Single substitutions in a minibinder against a Bradyrhizobium DUF3658 domain-containing protein

The target was a DUF3658 domain-containing protein from Bradyrhizobium, or possibly one domain of it.

Target sequence: MLSILDGIMFPMHSLLTVGGKMSPELVDQTILASCKPQFLKVIRIIGDVDRVMNGTKVDFIADRIKALVKAGRLEAAGNLNRWEASEIRLTGK

Starting binder sequence: SEEEIEEKVKGMNDEEFLEFMDKELDKAFKKAKTREEAEKVREELLPRFLRYAILFKPDDYESLEEFKEDITFFVNYKLEKALEKIEAAAAAQ

A model of the two together, with the target as the first chain:
Amino acid sequence: MLSILDGIMFPMHSLLTVGGKMSPELVDQTILASCKPQFLKVIRIIGDVDRVMNGTKVDFIADRIKALVKAGRLEAAGNLNRWEASEIRLTGK
Amino acid sequence: SEEEIEEKVKGMNDEEFLEFMDKELDKAFKKAKTREEAEKVREELLPRFLRYAILFKPDDYESLEEFKEDITFFVNYKLEKALEKIEAAAAAQ
């Protein structure tokens, strides 16, 4: 729907239809939308992103999660180098 | 024995189960030297872990179906990593 209407944009839809270009901002937004104030398994969050953003590489998603923790947007429990056994939640800001 | 493994699985929390699956998949895929062998590992282990999911009741998932989707996702991820190693080794020849 994005490119049809003057002045109306759906950035997520547009980025998804631009054909395989990795967008860190869109991946970040999708990660954050999947997270909650309570801790959830990282594998669940990556699974949620994969279901929404077909073709996004798992290693890329995991790297964005680390970046969001470093930026203070997420909190981690466990070692994110072993994301398979780690949990994350939204920071309480 | 299989009965002992099933009893152990029933006693696991989500984190323990994911760590168990991660370790078993890594061990099995390490032995695969060809694409055919790696795909055979998936054919054997995916149904096995899906059966274990029936025995195990995940804490953080809304449904068993969502849990099974993530198990399938994770097994396919491990296969992809194994195939990358196999292809890299073949290219180095």

All structures and outcomes described here were computed rather than measured.

The first design changed binder E62 to aspartate, and the E62D variant was predicted to bind about as well as the start. This loop residue made no consistent contact with the target in either form, so shortening it while keeping its charge probably mattered little. The starting binder remained the current lead.

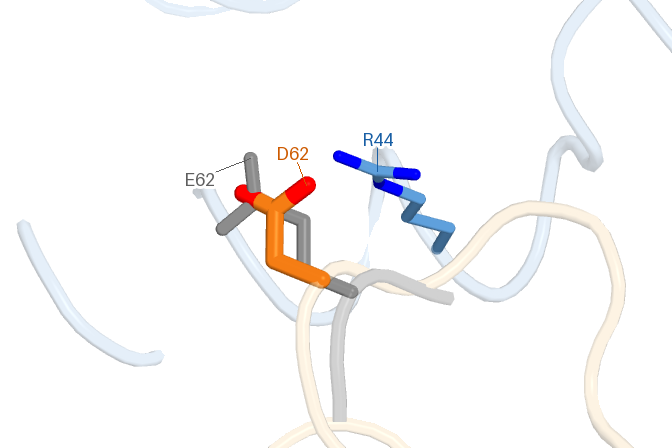
E62D near target R44, with the old side chain in gray, the new one in orange and target residues in blue. Dashes in these pictures mark polar contacts in a single prediction; the text goes by what most predictions agree on, which may be fewer bonds.

Given L18V, in the binder's second helix, weaker binding was expected. L18 had rested against target K41 and I43, whereas the variant could not be placed on the target with confidence. Valine is shorter and less suited to a helix, and may have fallen short of this surface. The change was dropped.

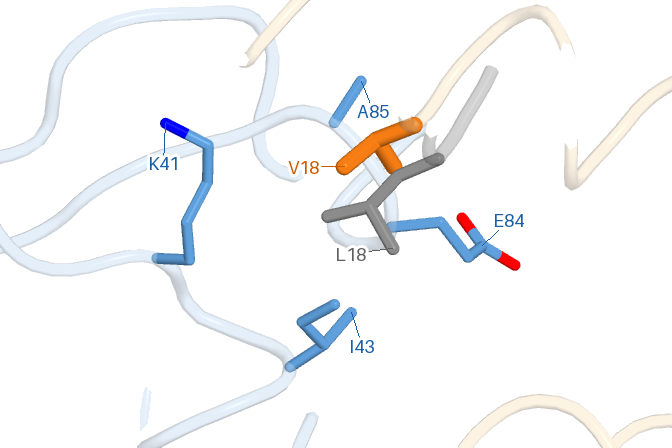
L18V with target K41, I43, E84 and A85.

When D70E was introduced into the binder's fourth helix, predicted binding declined. D70 had formed a salt bridge with target R51, and the variant's binding mode was uncertain. Because glutamate keeps the charge but adds a methylene, the position of the carboxylate appeared to matter. D70 was retained.

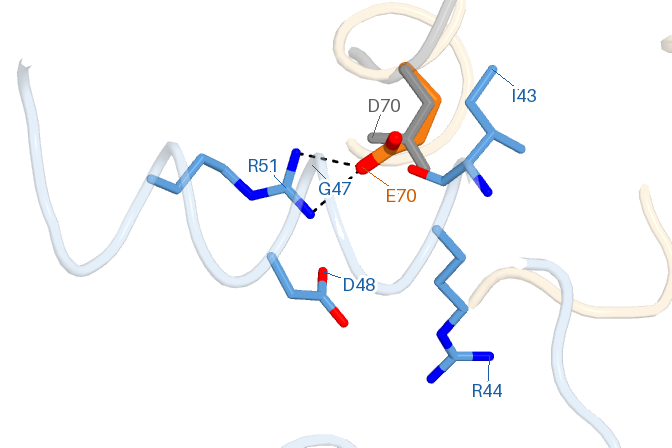
D70E with target I43, R44, G47, D48 and R51.

The prediction for F74E, also in the fourth helix, was a probable loss in affinity. Binder F74 had lain against target I43, W83 and E84, and no reliable complex emerged with glutamate. Giving up the ring and placing an acid beside two nonpolar side chains and another acid were both plausible costs. The lead was unchanged.

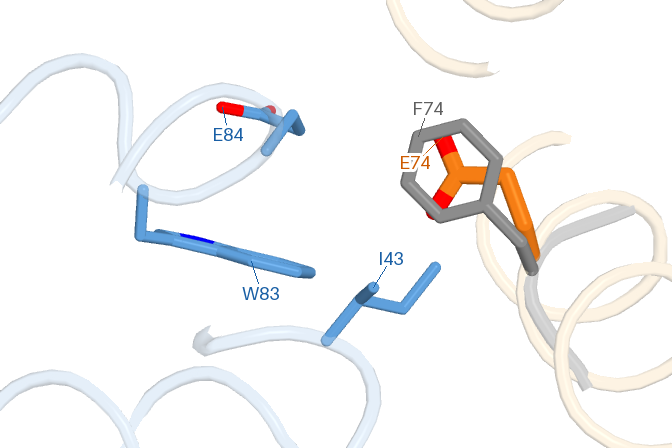
F74E laid onto the earlier design's pose, with target I43, W83 and E84.

Overall, the L18A variant was predicted to bind more weakly and was set aside. As with valine, the leucine contacts with target K41 and I43 gave way to an uncertain placement. Alanine is well suited to helices, so lost nonpolar reach was the simpler explanation for both results at binder position 18.

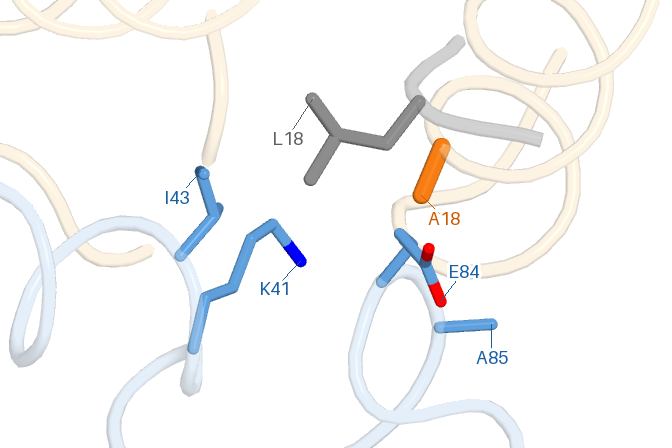
L18A with target K41, I43, E84 and A85.

With F73Y, binding was expected to diminish. F73, in the binder's fourth helix, had covered target I43, I46, D50 and V58, but the tyrosine variant had no dependable pose. The added hydroxyl may have been difficult to accommodate against this largely nonpolar patch. Phenylalanine was kept.

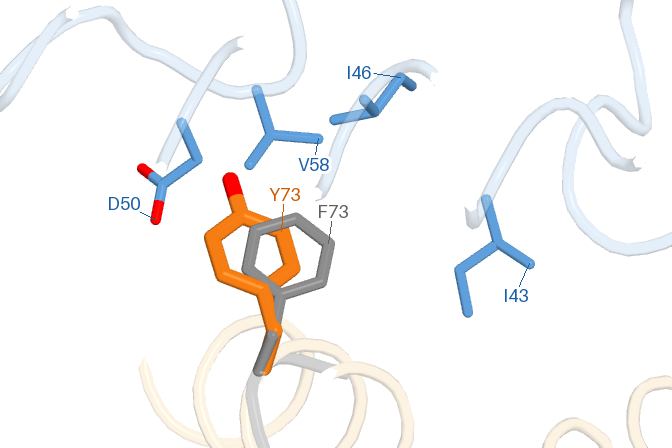
F73Y laid onto the earlier design's pose, with target I43, I46, D50 and V58.

On introduction of E66M into the fourth helix, predicted binding improved. Binder E66 had only grazed target R44, whereas M66 packed against target R51. The flexible, nonpolar methionine may have suited the aliphatic part of that arginine. Elsewhere, binder D22 no longer sat close to the like-charged target E84, although binder K78 approached the like-charged target R82. The salt bridge from binder D60 to target K41 and the packing of binder F73 on target D50 were lost. The E66M design became the current lead.

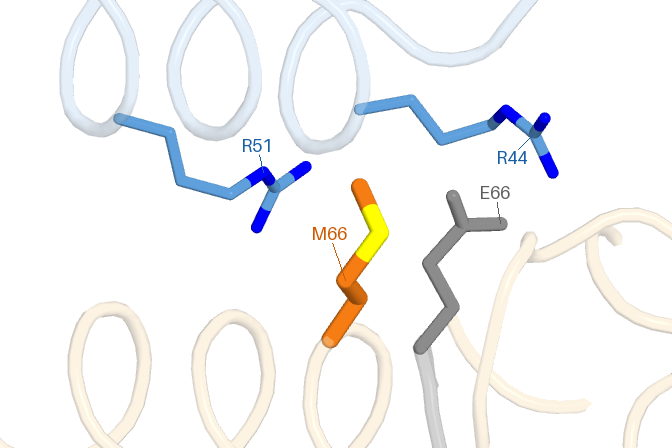
E66M with target R44 and R51.

D14E, in the second helix, was predicted to cost affinity. In the current lead, binder D14 formed a salt bridge with target R44, and the glutamate variant could not be positioned reliably. As at position 70, conserving the charge was insufficient, which suggested a preference for the shorter acid. The change was not kept.

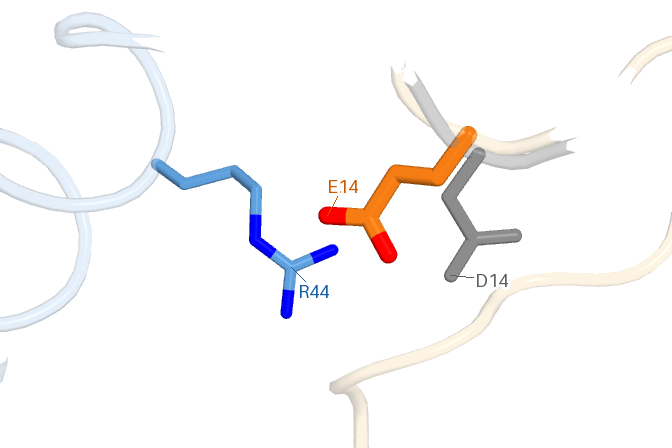
D14E laid onto the earlier design's pose, with target R44.

The D70H variant was predicted to bind far more weakly than the current lead. Binder D70 had still been paired with target R51, and histidine left the complex poorly defined. A bulkier, mostly neutral ring would be unable to replace that salt bridge. Together with D70E, this suggested that the site favored both the charge and the compactness of aspartate, which stayed in place.

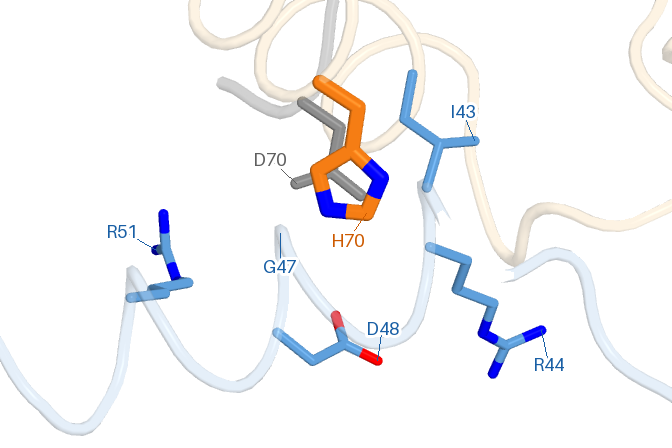
D70H with target I43, R44, G47, D48 and R51.

Given K78Y, in the fourth helix, reduced binding was expected. Binder K78 had been close to target R82, a potentially repulsive pairing, yet replacing it yielded no trustworthy binding mode. The contacts did not explain this result, and the lysine was retained.

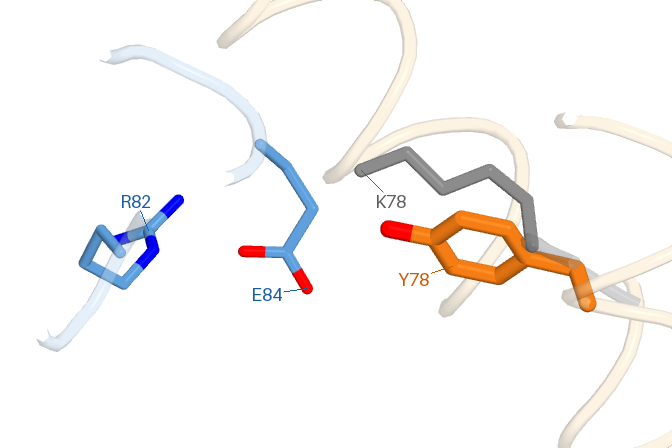
K78Y with target R82 and E84.

When K68A was made in the same helix, predicted binding fell sharply. Binder K68 had no persistent target contact, and the variant's placement was uncertain. The interface offered no explanation, although an indirect effect on the binder's own structure was possible. The change was discarded.

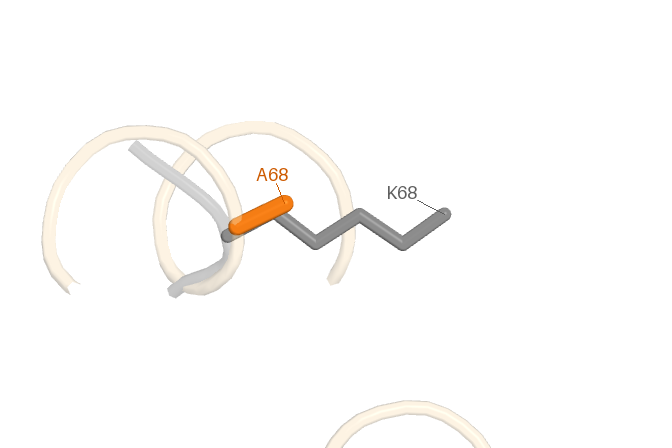
K68A laid onto the earlier design's pose, with no target residue close enough to be drawn.

F73Y, repeated in the E66M background, gave a large predicted loss in affinity. Here binder F73 had contacted target I46 and V58, and tyrosine again produced no credible pose. The same direction in two backgrounds supported the inference that this nonpolar patch favored a ring without a hydroxyl. The current lead stood.

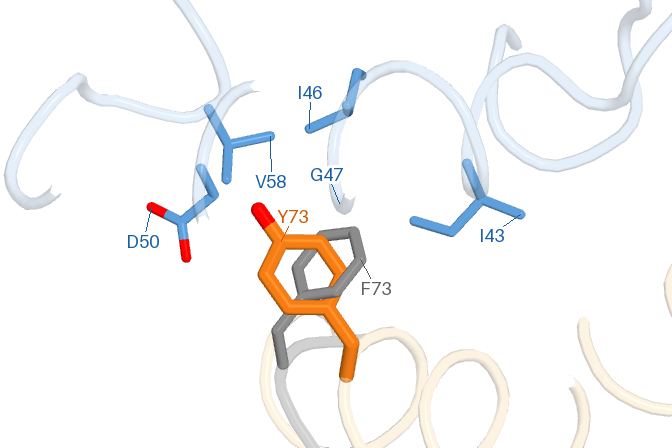
F73Y with target I43, I46, G47, D50 and V58.

The D14R variant was predicted to bind much more weakly. It put a positive charge where binder D14 had paired with target R44, and the resulting arrangement was uncertain. Repulsion probably added to the penalty for a longer side chain that D14E had suggested. Aspartate was carried forward.

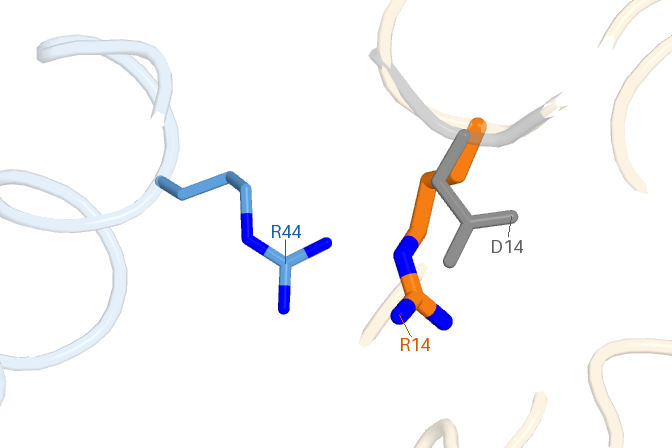
D14R laid onto the earlier design's pose, with target R44.

With F74Y, binding was expected to be greatly improved. Binder Y74 packed on the same target residues as the phenylalanine, I43, W83 and E84, but the binder shifted on the target. Binder D14 and D60 both gained salt bridges with target K41, while binder D22 returned to the vicinity of target E84. Binder Y61 lost its packing on target R44, and binder M66 and D70 lost their contacts with target R51. Tyrosine preserved the aromatic surface and added a hydroxyl that a site bordered by glutamate could plausibly accept, though the gain may have owed as much to the repositioning. This design, carrying E66M and F74Y, became the current lead.

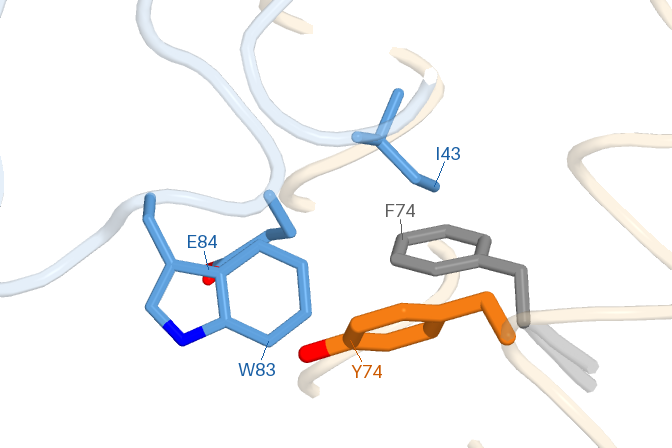
F74Y with target I43, W83 and E84.

When Y77R was introduced into the fourth helix, predicted binding declined steeply. Binder Y77 had packed against target V58, D59 and W83 and hydrogen-bonded to D59, whereas the arginine variant could not be placed with any certainty. Arginine might in principle pair with D59, but it probably could not reproduce the ring's fit against valine and tryptophan. Y77 was kept.

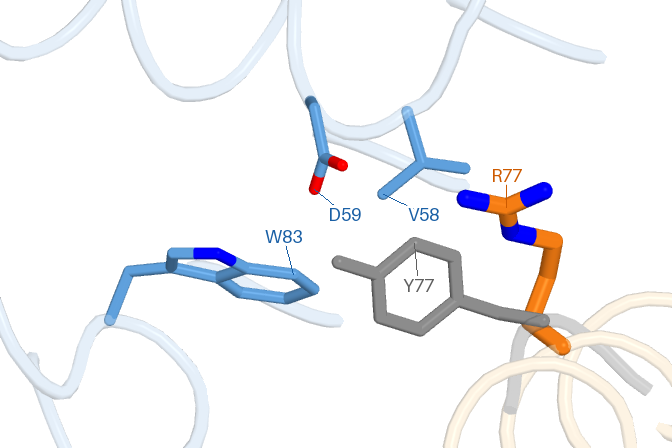
Y77R with target V58, D59 and W83.

The prediction for D22Q, in the second helix, was a large loss in affinity. Binder D22 had formed a salt bridge with target R82 while packing against the like-charged target E84. Q22 lost the bridge and made only marginal contact with E84. The salt bridge between binder E69 and target R51 also disappeared, as did the packing of binder Y77 on target D59. The longer amide apparently relieved the repulsion without supplying a useful contact in exchange, and it was not adopted.

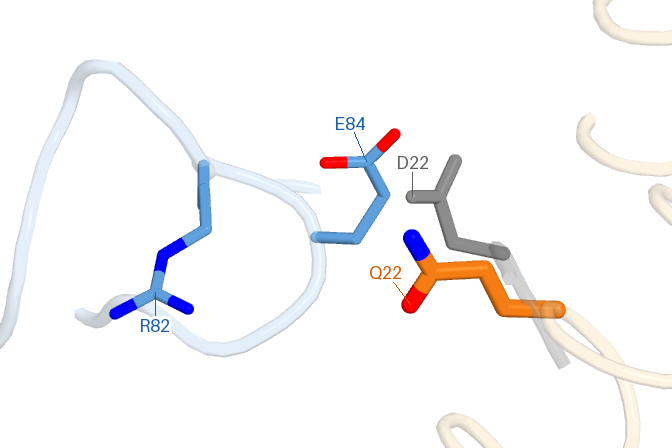
D22Q with target R82 and E84.

Overall, the Y74N variant was predicted to bind far more weakly. Of the three target residues touched by binder Y74, asparagine kept only E84, giving up I43 and W83. New salt bridges from binder D26 to target R82 and from binder K78 to target E84 did not compensate. Binder D14 also stopped packing on target K41, and binder M66 and D70 on target R44. Like F74E, this indicated that polarity was no substitute for the ring. Tyrosine remained.

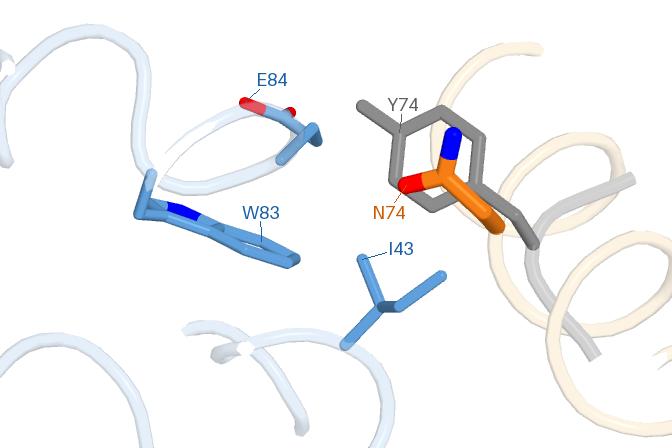
Y74N with target I43, W83 and E84.

Given D22S, stronger binding was expected. Binder S22 gave up the aspartate's salt bridge with target R82, but kept the packing on target E84 and replaced the like-charge approach with a hydrogen bond. Glutamine had also removed the charge and had fared much worse, so the benefit probably depended on a short side chain able to donate a hydrogen bond at close range. The change was carried forward.

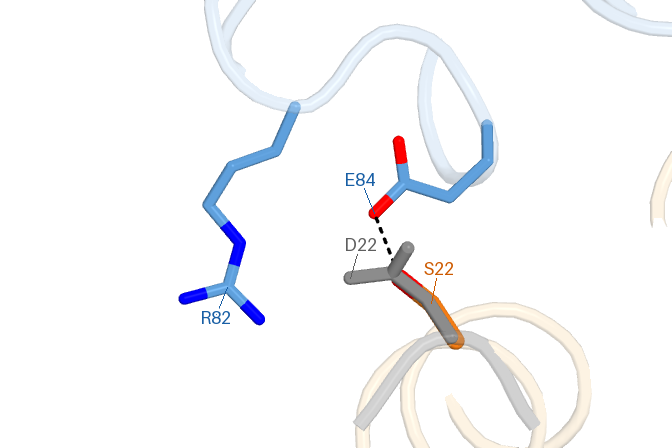
D22S with target R82 and E84.

The best design overall combined D22S, E66M and F74Y. It was predicted to bind far more strongly than the starting binder, and its interface was modelled with confidence.

Final binder sequence: SEEEIEEKVKGMNDEEFLEFMSKELDKAFKKAKTREEAEKVREELLPRFLRYAILFKPDDYESLEMFKEDITFYVNYKLEKALEKIEAAAAAQ

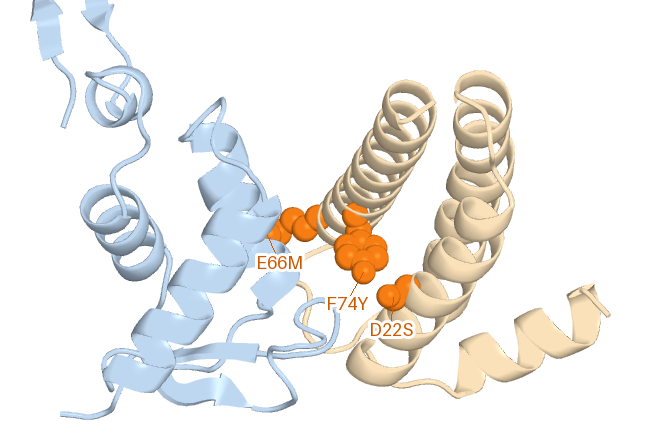
The final complex, with the target in pale blue, the binder in pale orange and the side chains that differ from the start as orange spheres.

For this target, the predictions favored three aromatic residues on the binder's fourth helix. Position 73 preferred phenylalanine, which in the final complex lay against target I46, G47, D50 and V58. Position 74 preferred tyrosine, which covered target I43 and W83 and, in that complex, hydrogen-bonded to E84. Tyrosine at 77 packed on target V58 and W83 and hydrogen-bonded to D59. Nonpolar reach was also favored, from binder L18 toward target K41 and I43, and from binder M66, which finally rested on target R44.

Around these residues, the predictions favored short acids at binder positions 14 and 70, finally paired with target K41 and R44 respectively, and a small hydrogen-bond donor at 22 facing target E84. Further modelled salt bridges, not tested by substitution, joined binder E19 to target R82, D60 to K41, E69 to R44 and R51, and K81 to D59. The predictions disfavored shrinking binder L18, lengthening or recharging D14 or D70, placing glutamine at 22, adding a hydroxyl at 73, and removing the ring at 74 or 77. They also favored keeping binder K68 and K78, for reasons the contacts did not reveal.